Scientist: What surface does this nanobody cover on its target, a VRR-NUC domain-containing protein from Vibrio? Here are the starting sequences.

Target: MNPYDIEKIAGKHVTMVGDKAKRKVREIETAECRAFYQWAQNTVIDDIMIADYLTHIPNEGKRGPKARKDFIEMGGTSGYADYVFDVARCGYHGLRIEMKAPEPYRSTISDAQKVMSEKLIKQGYLTVFPKGAEQAKQVIIEYMTGDL

Nanobody: QVQLQESGGGLVQAGGSLRLSCAASGRTSLIQVMGWFRKAPGKEREFVAAINLNDDSIYYADSVKGRFAFSRDNAKNTVYLQMNSLKPEDTAVYYCVAARNVGLYYDDEDEYDYWGQGTQVTVSS

Colleague: It covers parts of two helices, with nearby strand and loop residues, mixing hydrophobic and charged side chains. All structures and outcomes here are computed, and none has been measured. Numbering runs sequentially along each chain, without an antibody scheme. Every change is to the binder, and each candidate is compared with the parent, the best design so far.

Scientist: Rate L30F/L104F as positive, negative, or null for predicted affinity.

Colleague: Null, most likely. In CDR1, Leu30 lies against the target's Val139, Glu142 and Leu148, and phenylalanine also reaches Leu126, Val128 and Tyr143. In CDR3, Phe104 keeps the leucine's contact with the target's Glu118 and adds Lys114. The extra contact brings no evident gain, so the parent stays.

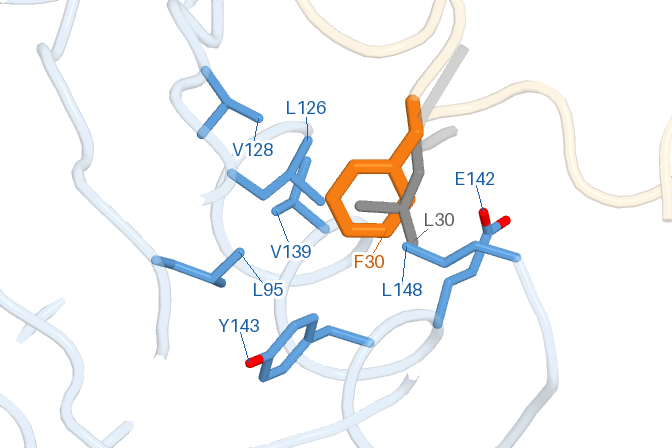
L30F near the target's Val139 and Tyr143, with the old side chain gray, the new one orange and target residues blue. Dashes in these pictures mark polar contacts in a single prediction; some don't hold up in repeat predictions, and the text doesn't count them.

Scientist: How would binding shift if the binder took on Q32M/L104I?

Colleague: It is predicted to weaken sharply, with no reliable placement on the target. Gln32 in CDR1 hydrogen-bonds to the backbone of the target's Thr127 and rests against Val128. Methionine lacks the amide for that bond, a plausible cause, though branching at Ile104 could also disturb the contact with the target's Glu118.

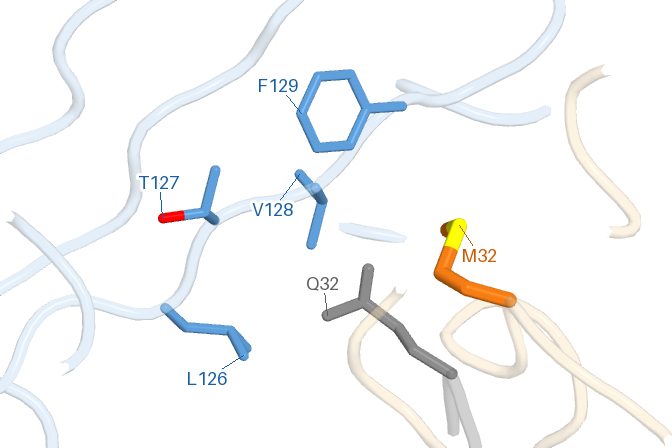
Q32M beside the target's Thr127 and Val128.

Scientist: What happens to binding when the binder carries V102A/G103F?

Colleague: Predicted binding improves greatly, and this becomes the parent. In CDR3, Gly103 has no consistent contact, whereas phenylalanine nestles among the target's Ile109, Lys114, Ser117, Glu118 and Phe129. Val102 only grazes the target's Ile121, and alanine grazes Phe129 instead. The ring probably helps by covering hydrophobic surface, including the carbon stretches of charged side chains, though the changes are not separated.

The binder also repositions. Its Thr28 gains a backbone hydrogen bond to the target's Glu142, Arg27 settles against Thr145, and Ser29 reaches Val139. Its Leu30 leaves Glu142, and both Leu30 and Arg100 leave Leu148.

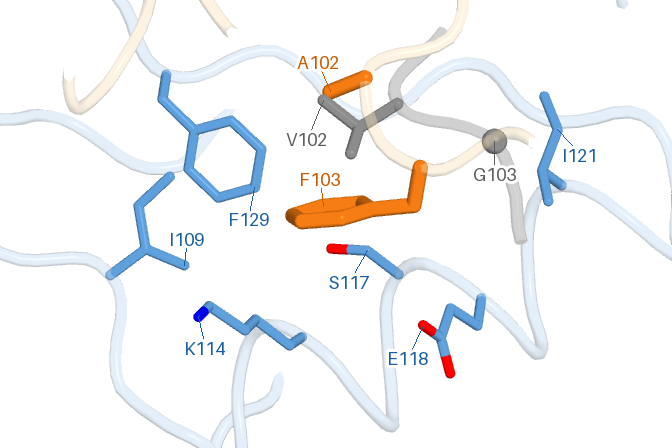
V102A/G103F among the target's Ile109, Lys114, Glu118 and Phe129.

Scientist: Is D55V/A102S positive, negative, or null?

Colleague: Negative, by the prediction. Asp55 in CDR2 only skims the target's Lys114, while valine meets Thr108 and Ile109. Ser102 brushes the target's Phe129 just as alanine does. These contacts don't explain the decline, and neither change is kept.

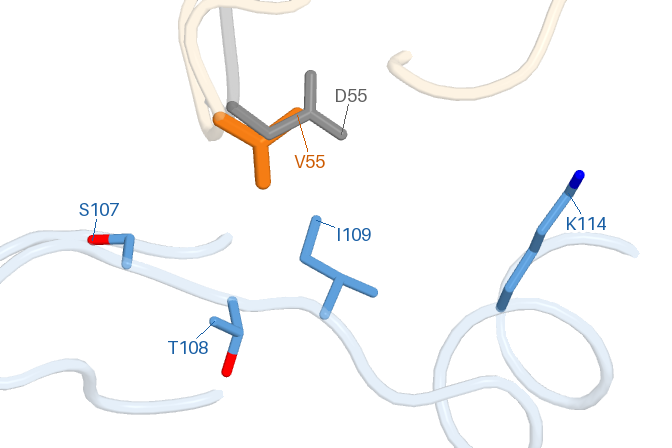
D55V near the target's Thr108, Ile109 and Lys114.

Scientist: How would binding shift with D55V/N101P?

Colleague: It would probably not shift in the model, so the parent stands. Val55 again finds the target's Ile109, and proline in CDR3 keeps Asn101's contact with Ile121. The binder's Asn54 gains a backbone hydrogen bond to the target's Lys131, and Ala102 closes on Phe129, without a net benefit.

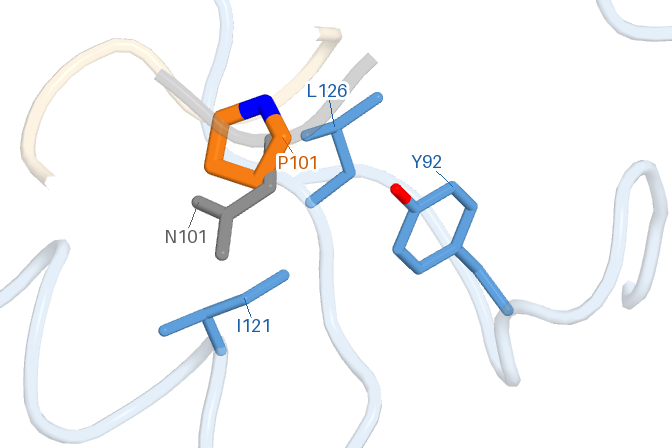
N101P beside the target's Ile121 and Leu126.

Scientist: What happens with S29D/L53I?

Colleague: Predicted binding deteriorates badly, and no dependable complex emerges. Ser29 in CDR1 sits against the target's Gln138, Val139 and Glu142, hydrogen-bonding to that glutamate through both backbone and side chain. Aspartate would bring negative charges together, a likelier cause than the swap at Leu53 in CDR2, which hardly reaches the target's Lys131.

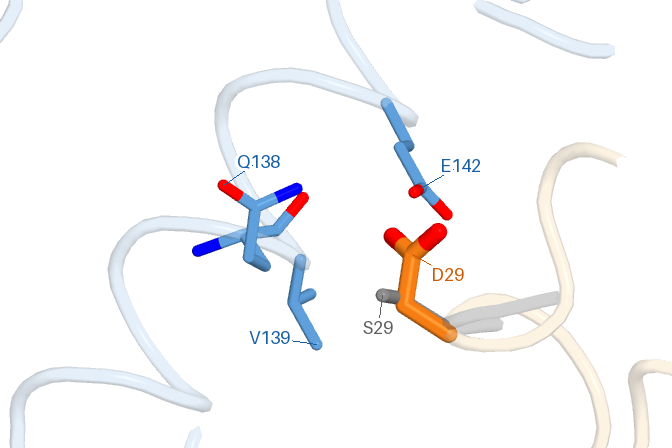
S29D laid onto the parent's pose, near the target's Gln138, Val139 and Glu142.

Scientist: How do you rate L30V/N54R?

Colleague: Strongly negative for predicted affinity, with the binder's position left uncertain. Valine shortens Leu30, which now leans on the target's Val139 and Tyr143. Asn54 in CDR2 fits against the target's Ile109 and Phe129, where a long, charged arginine may be hard to accommodate. Either change could contribute.

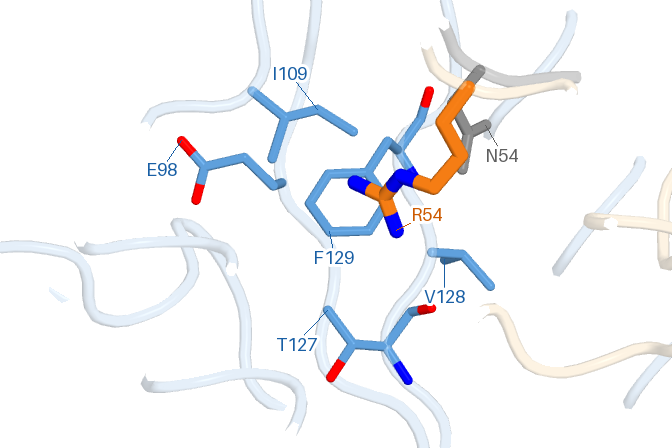
N54R laid onto the parent's pose, near the target's Ile109 and Phe129.

Scientist: How would binding respond to R27L/S29T?

Colleague: It is expected to hold steady, and the parent is unchanged. Leucine gives up Arg27's hydrogen bonds to the target's Thr145 and keeps only the contact with Glu142. Threonine retains a hydroxyl and all of Ser29's interactions, while the binder's Leu30 gains contact and a backbone hydrogen bond with Glu142. Either the arginine's bonds are dispensable or those gains offset them.

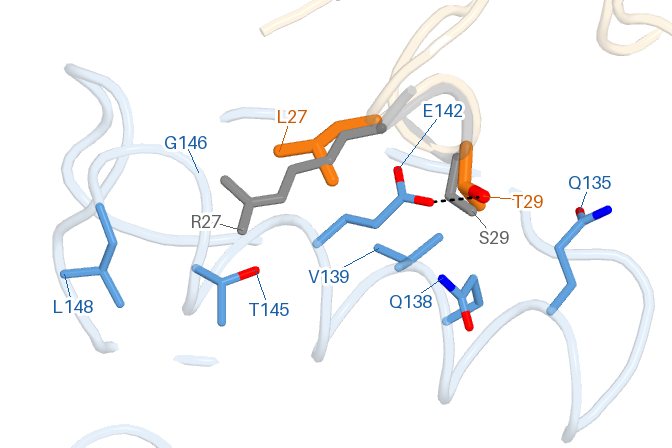
R27L/S29T near the target's Gln138, Glu142 and Thr145.

Scientist: What happens when the binder carries L30V/R100I?

Colleague: Modelled binding deteriorates. Arg100 in CDR3 hydrogen-bonds to the backbone of the target's Cys90 and lies along Tyr92; isoleucine loses both and touches Leu148. Val30 trades the target's Val139 and Tyr143 for Leu148 and a backbone bond to Glu142. The binder shifts, gaining contacts at Gln1 and Leu53, but its Phe103 leaves the target's Ile109 and Thr28 loses its bond to Glu142. The shorter side chains may seat it less well.

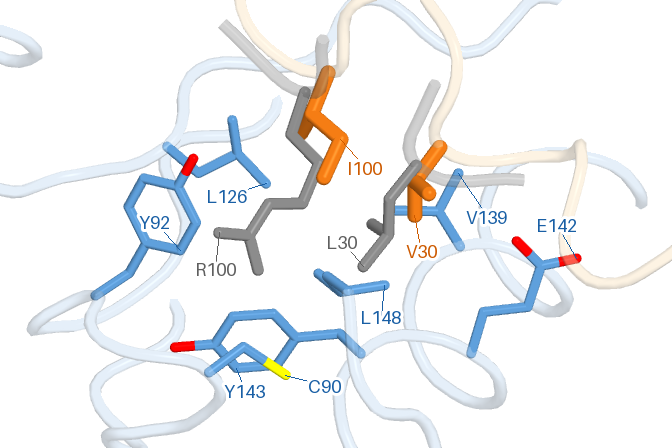
L30V/R100I near the target's Cys90, Tyr92, Val139 and Leu148.

Scientist: Rate T28G/N101S for affinity.

Colleague: Strongly negative, the prediction says. Gly28 loses threonine's backbone bond to the target's Glu142, and Ser101 scarcely reaches Ile121, which asparagine rests against. The binder's Arg100 also lets go of the target's Cys90 and Tyr92, and new contacts with Leu148 and Phe129 don't compensate. Glycine's flexibility and serine's small size may loosen both loops.

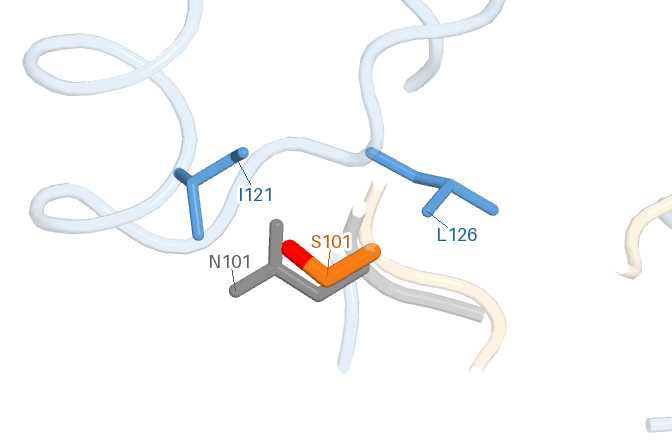
N101S beside the target's Ile121 and Leu126.

Scientist: How would binding shift with Q32D/R100M?

Colleague: It is predicted to weaken severely, leaving no trustworthy binding arrangement. Aspartate cannot donate a hydrogen bond to the target's Thr127 backbone as glutamine can, and methionine cannot replace arginine's bond to the target's Cys90. Both losses are plausible causes.

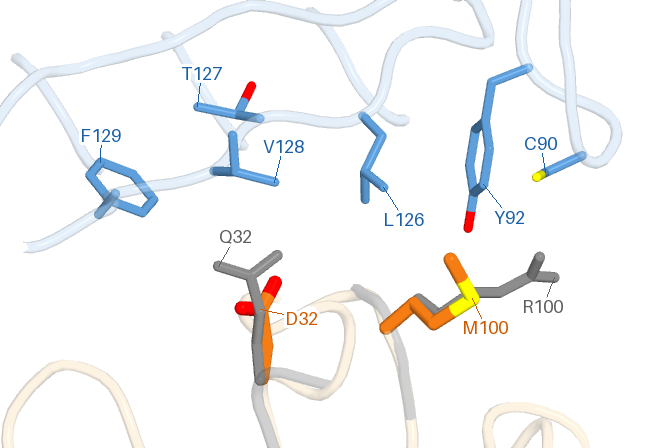
Q32D/R100M laid onto the parent's pose, near the target's Cys90, Tyr92 and Thr127.

Scientist: What happens with T28D/R100Y?

Colleague: Predicted binding falls steeply, and the model cannot place the binder with confidence. Asp28 puts a negative charge where threonine's backbone meets the target's Glu142. Tyrosine is stiffer than arginine and may be unable to reach the target's Cys90 backbone while lying along Tyr92.

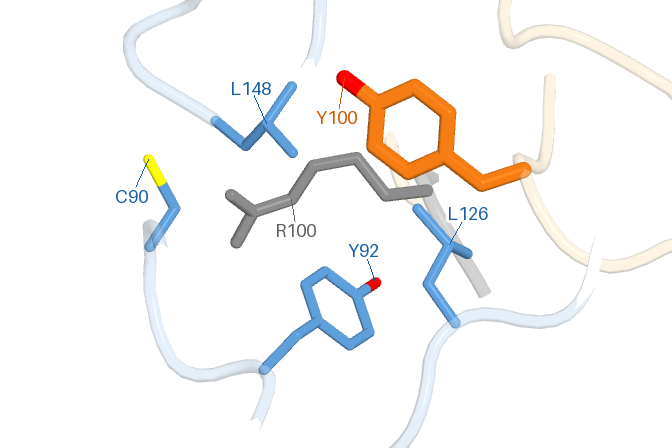
R100Y near the target's Cys90 and Tyr92.

Scientist: Positive, negative, or null for S29K/L30H?

Colleague: Very negative in the prediction, with no convincing docking. Lysine might seem to suit the target's Glu142, but it probably crowds the place where serine hydrogen-bonds. Histidine also brings polarity to Leu30's hydrophobic contact with the target's Val139 and Tyr143.

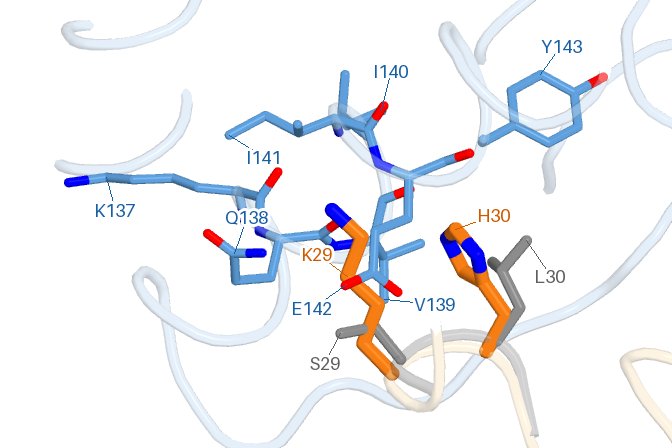
S29K/L30H laid onto the parent's pose, near the target's Val139, Glu142 and Tyr143.

Scientist: How would binding shift if the binder took on N101P/Y105D?

Colleague: It is predicted to strengthen, and both changes pass into the new parent. Pro101 keeps asparagine's contact with the target's Ile121, and the binder's Ala102 settles against Phe129. Neither tyrosine nor aspartate at CDR3 position 105 holds a lasting target contact. Proline may stiffen the loop favorably, but it gives no gain when paired with D55V, so it cannot take the credit alone. The contacts leave Asp105's role unexplained.

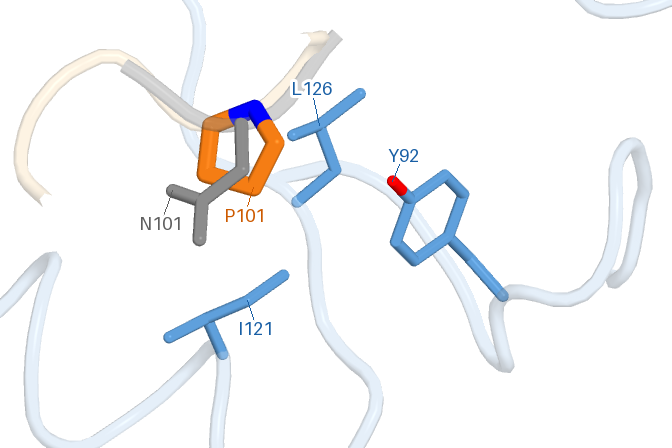
N101P next to the target's Ile121 and Leu126.

Scientist: What happens when this parent carries D55V/A102S?

Colleague: Modelled binding stays level, and the pair is not adopted. Asp55 now just brushes the target's Arg106, while valine reaches Ile109. Ser102 preserves alanine's contact with the target's Phe129, and the binder's framework Arg72 no longer sits near the like-charged Lys131. The same pair is unfavorable in the earlier parent, so its effect seems to depend on context.

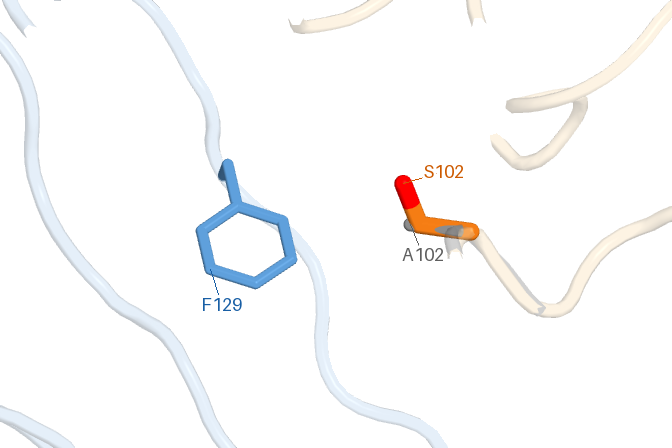
A102S beside the target's Phe129.

Scientist: Rate T28I/A102S.

Colleague: Null for predicted affinity, so the parent remains. Ile28 keeps the bond to the target's Glu142, which comes from the backbone and needs no threonine hydroxyl. Ser102 again rests on the target's Phe129, suggesting that either small side chain fits here.

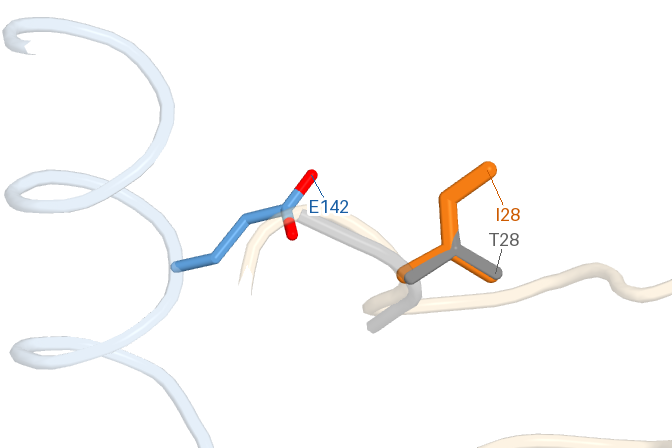
T28I beside the target's Glu142.

Scientist: How would binding shift with N54K/F103E?

Colleague: It is expected to weaken drastically, with no credible bound structure. Glutamate removes the ring from the target's Ile109 and Phe129 and puts a negative charge near Glu118. Lysine adds length and positive charge where Asn54 meets the same hydrophobic pair and forms a backbone bond to the target's Lys131. Both changes look ill suited.

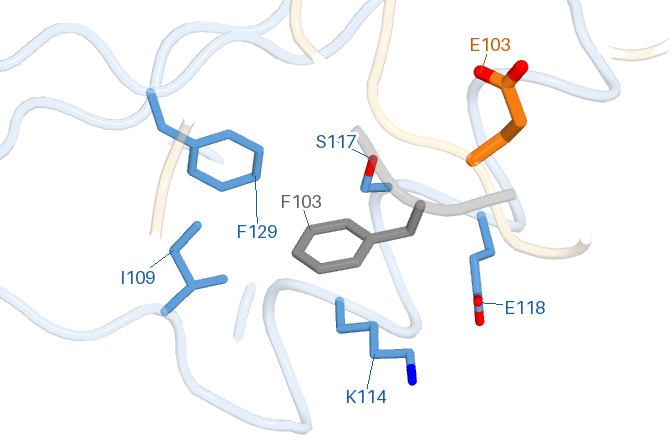
F103E laid onto the parent's pose, among the target's Ile109, Lys114, Glu118 and Phe129.

Scientist: Which design comes out best overall?

Colleague: The one carrying N101P/V102A/G103F/Y105D. Its interface is confidently modelled, and its predicted binding is far better than at the start.

Final design: QVQLQESGGGLVQAGGSLRLSCAASGRTSLIQVMGWFRKAPGKEREFVAAINLNDDSIYYADSVKGRFAFSRDNAKNTVYLQMNSLKPEDTAVYYCVAARPAFLDYDDEDEYDYWGQGTQVTVSS

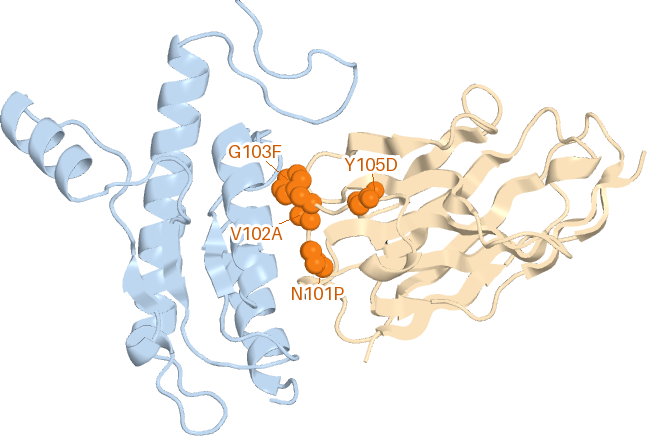
The whole final complex, with the target pale blue, the binder pale orange and side chains that differ from the start as orange spheres.

Scientist: So what does this target want from a binder?

Colleague: With the caution that the changes all come in pairs, the predictions favor an aromatic ring at binder position 103, set among the target's Ile109, Lys114, Glu118 and Phe129. Beside it they favor a small residue at 102 and proline at 101 against the target's Ile121, accompanied by Asp105. They also favor keeping the binder's Arg100 for the target's Cys90 and Tyr92, Gln32 for the Thr127 backbone, and a compact Asn54 by Ile109 and Phe129.

In CDR1, they favor serine or threonine at 29 to hydrogen-bond with the target's Glu142, and leucine or phenylalanine at 30 near Tyr143. Binder positions 27, 28 and 55 accept some hydrophobic replacements, without a gain. The predictions disfavor candidates that put acids at 28, 29 or 103, long basic side chains at 29 or 54, valine or histidine at 30, or glycine at 28 with serine at 101, and those that give up the hydrogen bonds of Gln32 or Arg100.